Scientist: How does a small binder hold a site where aromatic and aliphatic side chains lie among charges, many of them positive? It has to cover the greasy parts without leaving the charges stranded.

The target is a DUF2284 domain-containing protein from a Candidatus Lokiarchaeota archaeon: MMKIRELLKIHIKKVSENTIIFSKKTRLWCRLPYPDHPKGCPNYNKNRLCPPKIKYMNDLTQKYNFYYLVYAIFDLKNQKERMLKRNPKWSKRQAKCLLYWQRSVKKYLKDYLLEIYEKNRDKDKYLLSCGSGFKSEIFDQEIIPSMEAAGIDVYRTMKNNHIDFEIKPNKKVILVNLICTKEKLQI

The starting minibinder has 64 residues: NNFSEYYIETGSRVVNILLVLEESIFKGVDIPKIIEFLKEVIKDYSDDKALSDFAKELLAEAEK

Folding the sequences together gives this model.
Amino acid sequence: MMKIRELLKIHIKKVSENTIIFSKKTRLWCRLPYPDHPKGCPNYNKNRLCPPKIKYMNDLTQKYNFYYLVYAIFDLKNQKERMLKRNPKWSKRQAKCLLYWQRSVKKYLKDYLLEIYEKNRDKDKYLLSCGSGFKSEIFDQEIIPSMEAAGIDVYRTMKNNHIDFEIKPNKKVILVNLICTKEKLQI
Amino acid sequence: NNFSEYYIETGSRVVNILLVLEESIFKGVDIPKIIEFLKEVIKDYSDDKALSDFAKELLAEAEK
């Protein structure tokens, strides 16, 4: 039986600053209501990781010289097959559910980022996360904001960099981080 | 099964909202605000047929 790690490929791609798309609207959409969250993200305007307290970072490209998308491509097709073999009575939607894979994928992505950080200890780096932001003692940042909370349109940014993003995930799911640096990273 | 427990999350917030709306069939949402959002996505991503068409599909369902 395939393990989660065998369904995952992690890539790092150096990208041009002009492919990183900023939009104030991505921050406002944190307040959009959805099931079980009628006021949107429960952390909106409540902590330093979330809008409007986390600042709009459209000047990020003025502070740094190099930009790296670090992204995980997860094989959702094989994950569905794996879960249906274990649970023959499950629906295809249950077999795709993020509860059974995303935490592991995020852990492996974090481990990959740590290896990059070890090779580049002396370089000035700024990390933006996938999804929600988090506190950290490991990445030389007390707070790691998410790309979208900082105002980066992840969909357009990935498309500008030719990273094949499925809008309705069937074969794969992609999770992405951004590293901004003053010096070129050793990979 | 209630799909709200089993939805897919991508790296894109706009895509995630569209996916949650599709799977939940707009259950428990503020319909006027969702319509406003969908119209904004159609406008802002008019150059992206796949994303704007998904938003148009959902807008038609929301306005029923």

Colleague: Every structure and change in binding here is predicted, not measured. Each step edits the best binder so far, the template, and is compared with it.

Scientist: What does Ser12Gln + Arg13Glu + Ala50Leu do?

Colleague: Predicted affinity is about unchanged. The binder shifts, and position 13 in its first helix trades target Trp29, Cys30 and Glu148 for Val154. Gln12 loses serine's packing against target Tyr155 and Phe165, while Leu50 stays peripheral. New contacts elsewhere may compensate. The template stands.

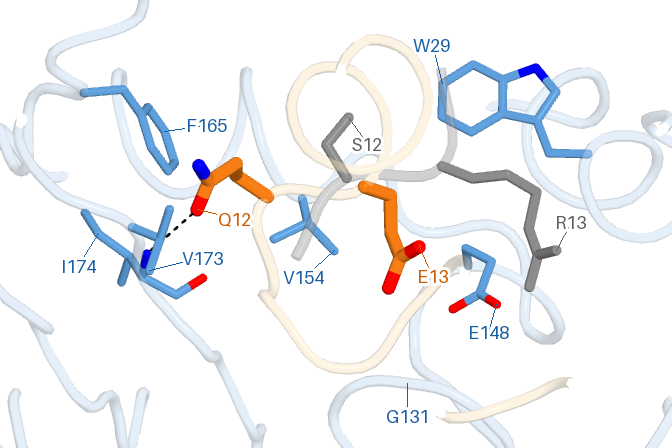
Arg13Glu + Ser12Gln, with old side chains gray, new ones orange, and target residues including Trp29, Glu148 and Phe165 blue. Only one of the repeated predictions is pictured each time, with dashes for its possible hydrogen bonds; the text follows the consensus of the predictions, so the two can differ.

Scientist: And Leu19Phe + Asp44Trp + Asp48Leu?

Colleague: Predicted affinity falls sharply, and the binder cannot be placed reliably. The two aspartates form salt bridges with target Lys25 and Lys159 in the template, so removing their charges is a plausible cause, though Phe19 may contribute.

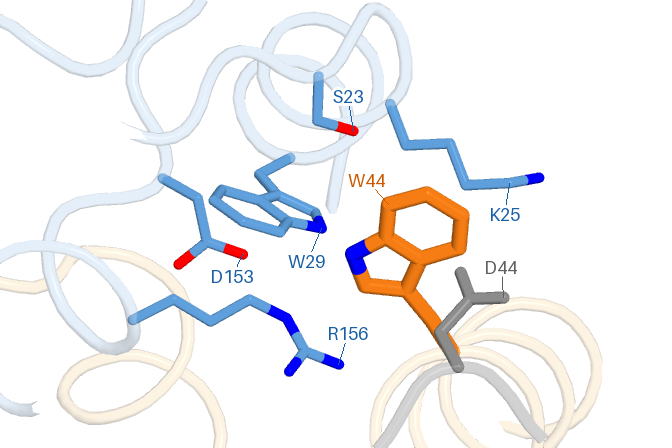
Asp44Trp with target Lys25, Trp29 and Arg156.

Scientist: What about Val20Met + Lys27Val + Asp30Ile?

Colleague: It is about level by the score and is not kept. Met20 still lies against the target loop around Tyr34, while Val27 and Ile30 make no lasting contact, so their added hydrophobic surface apparently goes unused.

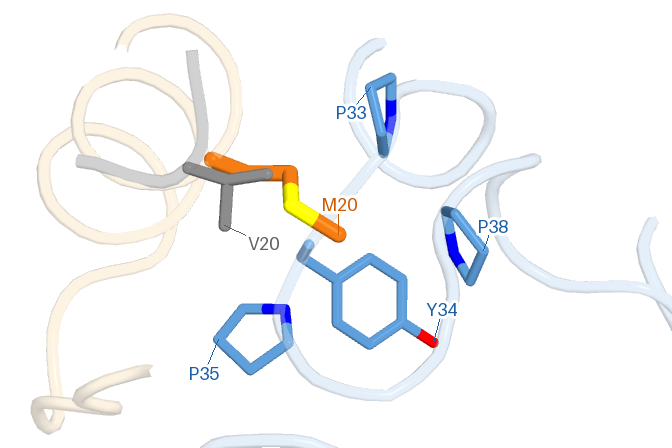
Val20Met with target Pro33, Tyr34 and Pro35.

Scientist: How does Ile8Ser + Ser24Gly fare?

Colleague: Predicted binding hardly changes, so the template stays. In the binder's opening loop, Ser8 gives up isoleucine's packing against target Lys96 and Pro169, and Gly11 loses its backbone hydrogen bond to target Ile174. Position 24 has little contact to lose. The contacts do not explain this tolerance.

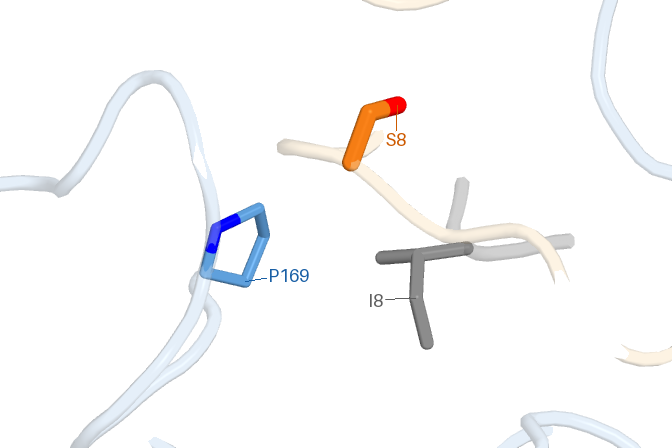
Ile8Ser near target Pro169, with the old binder laid onto the new pose.

Scientist: And Gly11Trp + Arg13His + Phe54Asp?

Colleague: This is predicted to weaken binding. Trp11 reaches target Tyr155 and Phe165, but its loop neighbours lose contacts, and His13 leaves target Trp29. In the third helix, Asp54 exchanges packing against target Ile167 and Lys168 for a salt bridge to that lysine. The lost packing may outweigh the gains.

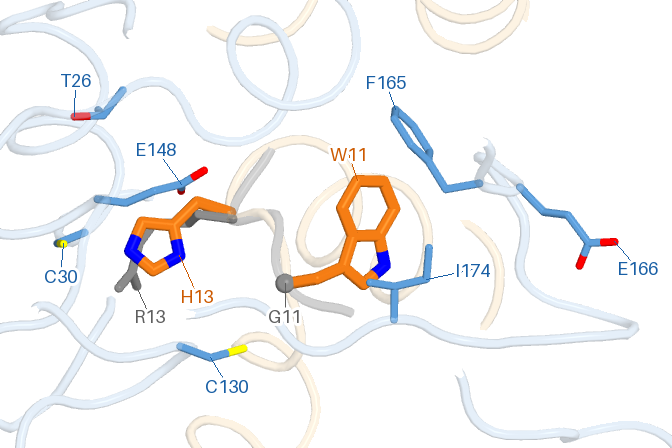
Gly11Trp + Arg13His with target Glu148, Phe165 and Ile174.

Scientist: What comes of Tyr6Met + Glu23Tyr + Val29Gln?

Colleague: Predicted affinity rises, and this becomes the template. The edited residues actually lose contacts, including Glu23's salt bridge to target Arg93. Elsewhere, binder Tyr7 gains a backbone hydrogen bond to target Leu98, and binder Arg13 a salt bridge to target Glu148. The benefit may be indirect, and no single edit can claim it.

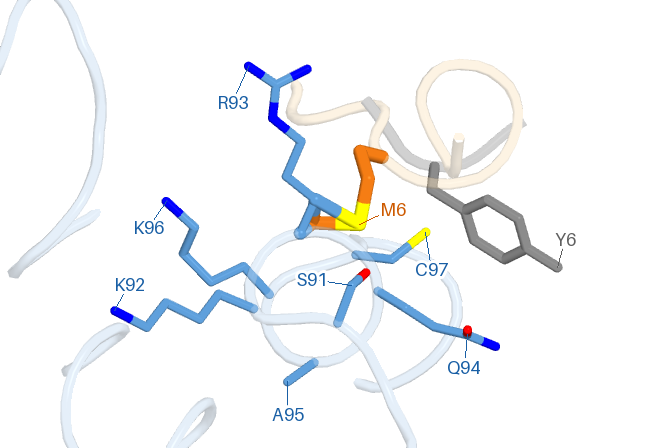
Tyr6Met with target Arg93, Lys96 and Cys97.

Scientist: And Met6Tyr + Glu9Asn + Arg13Thr?

Colleague: Predicted affinity decreases. Tyr6 meets target Arg93, Asn9 keeps the hydrogen bond to target Gln102, and Thr13 replaces the salt bridge to target Glu148 with a hydrogen bond. The binder's opening loop loses its backbone bond to target Leu98 and some packing, which may be the cost.

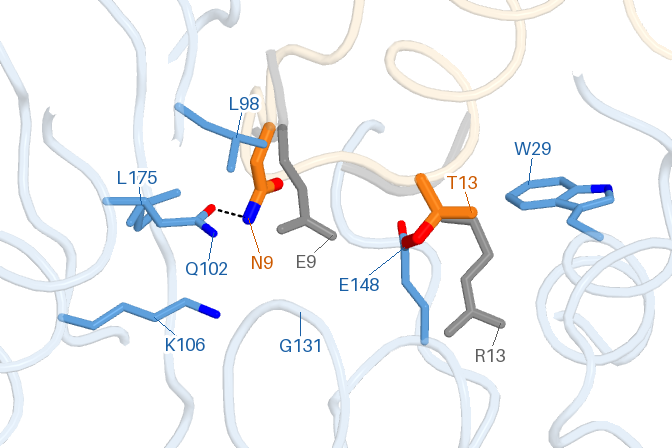
Arg13Thr + Glu9Asn with target Trp29, Gln102 and Glu148.

Scientist: What about Glu5Asp + Asp30Asn + Tyr45Trp?

Colleague: It is far inferior by the score, with no trustworthy model of the complex. Tyr45, in the template's second helix, rests against target Trp29, Tyr155 and Arg156 and hydrogen-bonds to Asp153. Tryptophan is larger and lacks the hydroxyl, which makes it a suspect.

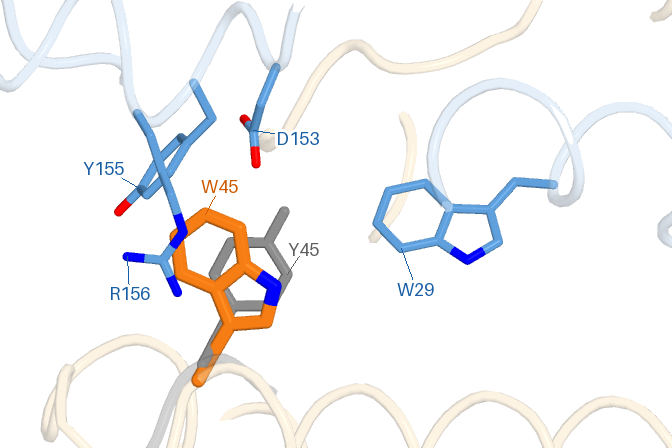
Tyr45Trp laid onto the earlier pose, with target Trp29, Asp153, Tyr155 and Arg156.

Scientist: How does Met6Phe + Thr10Ile do?

Colleague: It is predicted to weaken binding greatly. Phe6 finds target Arg93, and Ile10 moves from target Phe165 to Pro169. The binder shifts and again loses the backbone bond to target Leu98, suggesting that loop placement matters more than added hydrophobicity.

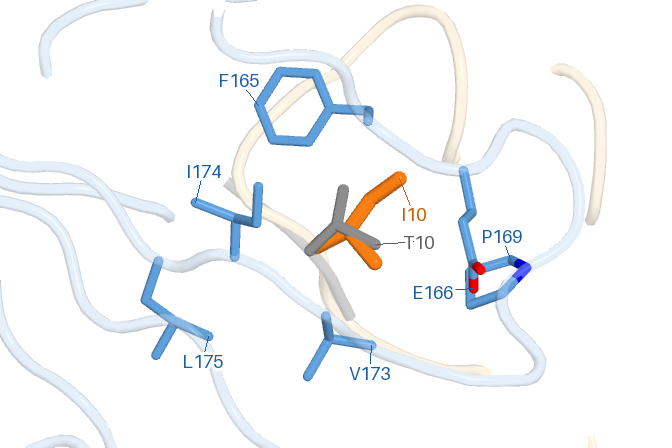
Thr10Ile with target Phe165, Pro169 and Val173.

Scientist: And Tyr7Val + Arg13Glu + Val15Leu?

Colleague: Predicted affinity holds roughly steady, and the template stays. Val7 keeps the bond to target Leu98, which uses only backbone atoms, and Leu15 adds contact with target Phe165. Glu13 keeps its packing and backbone bond to target Glu148 despite their like charges, so that salt bridge seems dispensable.

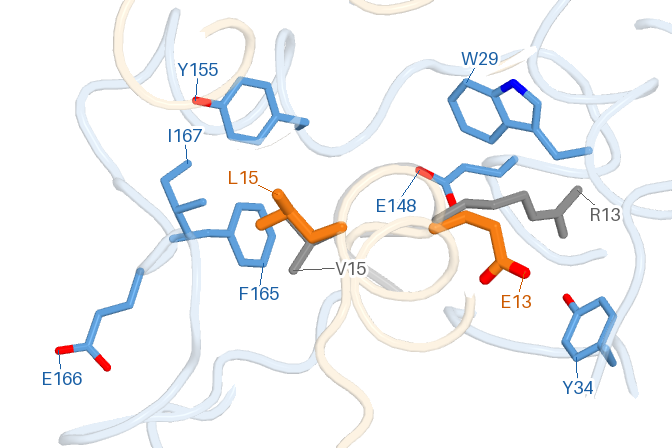
Arg13Glu + Val15Leu with target Trp29, Glu148, Tyr155 and Phe165.

Scientist: What does Gly11Asp + Ile17Pro + Tyr45Gln do?

Colleague: Predicted affinity falls steeply, leaving the binding geometry uncertain. Asp11 adds charge where the binder's backbone meets target Ile174. Proline may distort the first helix where Ile17 covers target Trp29 and Leu32, and Gln45 removes a well-packed ring. Any could be responsible.

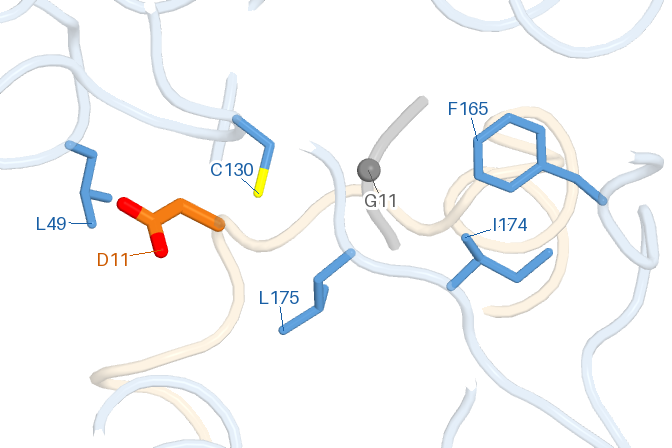
Gly11Asp laid onto the earlier pose, with target Phe165, Ile174 and Leu175.

Scientist: And Met6Asp + Arg13His + Tyr45Glu?

Colleague: This is much inferior by the score, and no dependable arrangement emerges. Glu45 would put negative charge near target Asp153 in place of tyrosine's hydrogen bond. That is a reasonable explanation, but the other edits cannot be cleared.

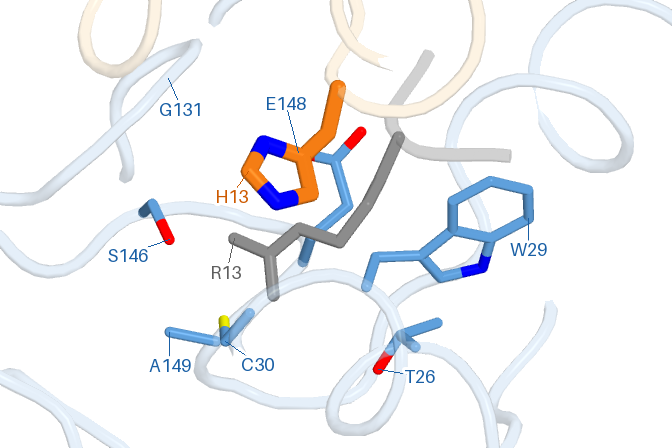
Arg13His with target Thr26, Trp29 and Glu148.

Scientist: What about Asn2His + Val14Met?

Colleague: The pair is predicted to strengthen binding and joins the template. Position 2 has no stable contact either way, which points tentatively to Met14. Its flexible side chain may fit target Trp29 better than valine, although it loses target Tyr155, and binder Phe37 and Tyr45 leave that tryptophan.

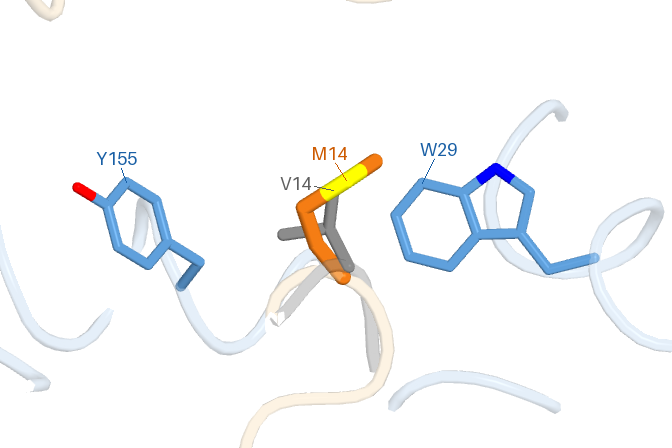
Val14Met with target Trp29 and Tyr155.

Scientist: How does Leu21Ala + Lys33Glu fare?

Colleague: Predicted affinity is essentially the same, so the template is unchanged. Position 21 does not engage the target. In the second helix, Glu33 gives up lysine's contact with target Pro33 and only grazes Leu32.

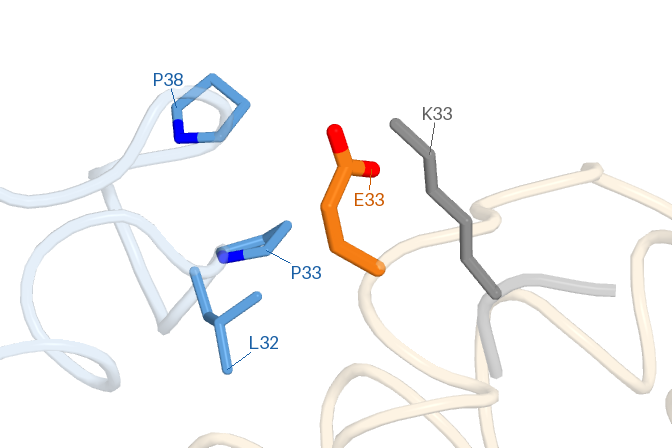
Lys33Glu with target Leu32, Pro33 and Pro38.

Scientist: And Ser4Ala + Phe37Ile + Asp48His?

Colleague: Predicted affinity decreases greatly, with the binder's position unresolved. Template Asp48 hydrogen-bonds to target Tyr155 and pairs with Lys159, a role that a mostly neutral histidine probably fills poorly. Losing binder Phe37's ring beside target Leu32 may also matter.

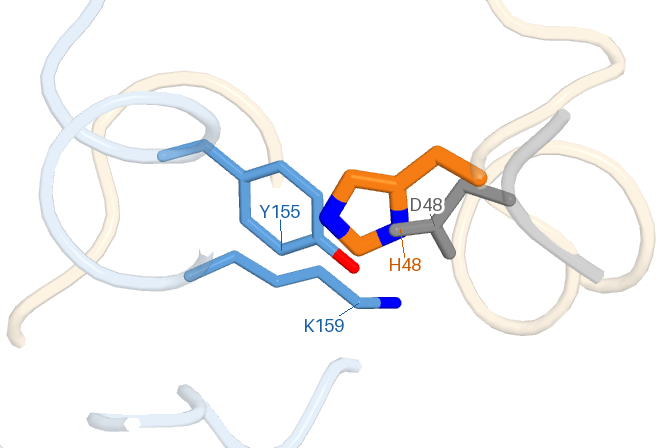
Asp48His laid onto the earlier pose, with target Tyr155 and Lys159.

Scientist: What comes of Thr10Tyr + Val15Gly + Phe54Gln?

Colleague: It is predicted to weaken binding severely. Tyr10 reaches more of the target, including Leu98 and Trp101, but the binder shifts and loses its backbone bond to that leucine. Gly15 gives up valine's packing against target Tyr155 and Ile167 and may loosen the helix, while Gln54 loses target Lys168.

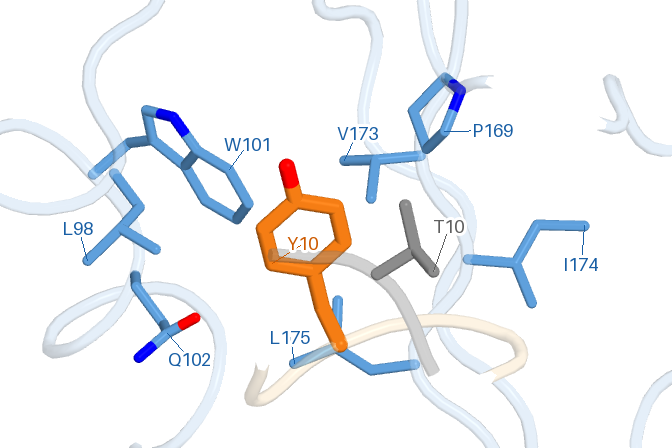
Thr10Tyr with target Leu98, Trp101 and Val173.

Scientist: And Val15Trp + Phe54Gln + Glu57Asn?

Colleague: Predicted affinity falls a long way, without a credible bound structure. Tryptophan may crowd target Tyr155 and Ile167, and Asn57 cannot keep the salt bridge to target Lys168. This step and the previous one share Phe54Gln, so position 15 cannot be singled out.

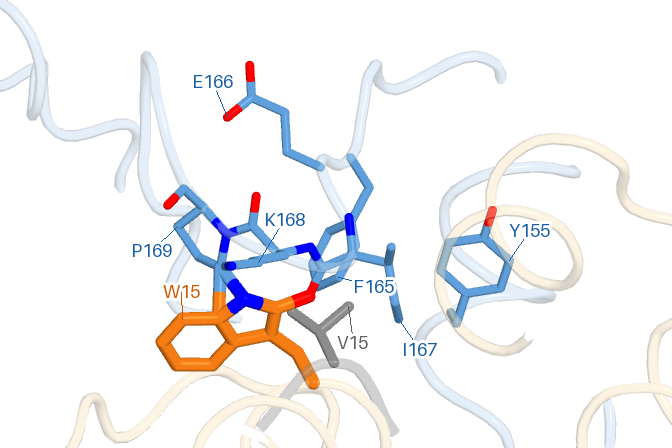
Val15Trp with target Tyr155, Phe165 and Ile167.

Scientist: What about Leu21Ala + Tyr23Glu + Lys33Glu?

Colleague: Predicted affinity increases, and all three edits enter the template. Glu23 restores the salt bridge to target Arg93, and Glu33 settles against target Leu32. The other two edits are about neutral without it, so Tyr23Glu makes the difference here, plausibly through that charge pair. The earlier gain with Glu23Tyr may have come from its companions.

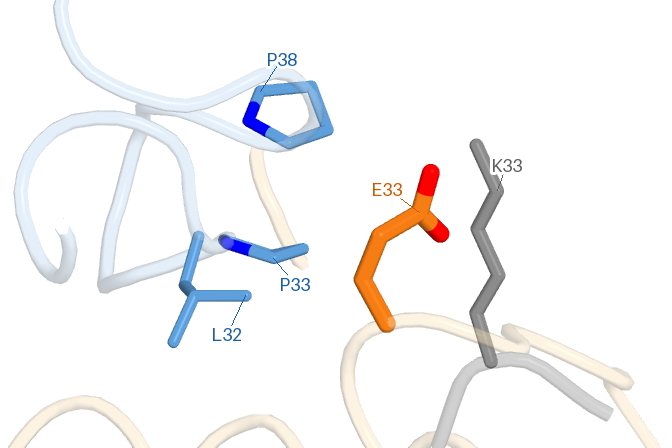
Lys33Glu beside target Leu32, Pro33 and Pro38.

Scientist: Which design is best overall?

Colleague: That one, which is far superior to the start by the score. It carries Asn2His + Tyr6Met + Val14Met + Leu21Ala + Val29Gln + Lys33Glu, with position 23 back to glutamate.

Its sequence is: NHFSEMYIETGSRMVNILLVAEESIFKGQDIPEIIEFLKEVIKDYSDDKALSDFAKELLAEAEK

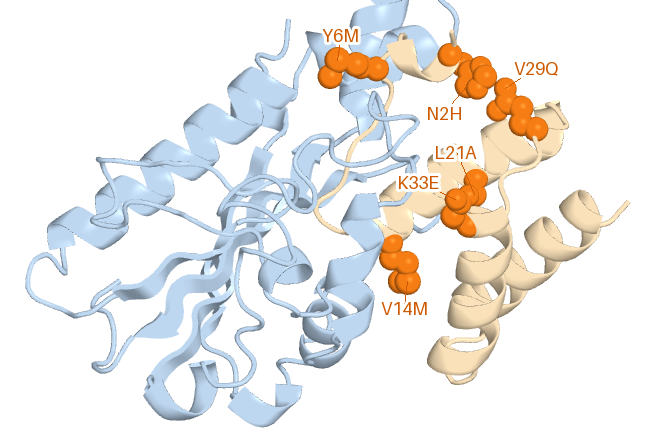
The final complex, with the target pale blue, the binder pale orange and side chains differing from the start as orange spheres.

Scientist: So what does this target want from a binder?

Colleague: The predictions favor an opening loop whose backbone, at binder positions 7 and 11, bonds to target Leu98 and Ile174. They favor hydrophobic Met14, Ile17 and Phe37 over target Trp29 and Leu32, and a medium aliphatic residue at 15, with Leu51 and Phe54, over target Tyr155 and Ile167. Binder Tyr45 supplies both a ring and a hydrogen bond. Acidic residues at binder positions 23, 44 and 48 meet target Arg93, Lys25 and Lys159, respectively.

Although the evidence comes from combined edits, the predictions argue against enlarging binder positions 10 and 11, putting glycine or tryptophan at 15 or proline at 17, replacing Tyr45 or Phe54, and removing the charges at 44 and 48.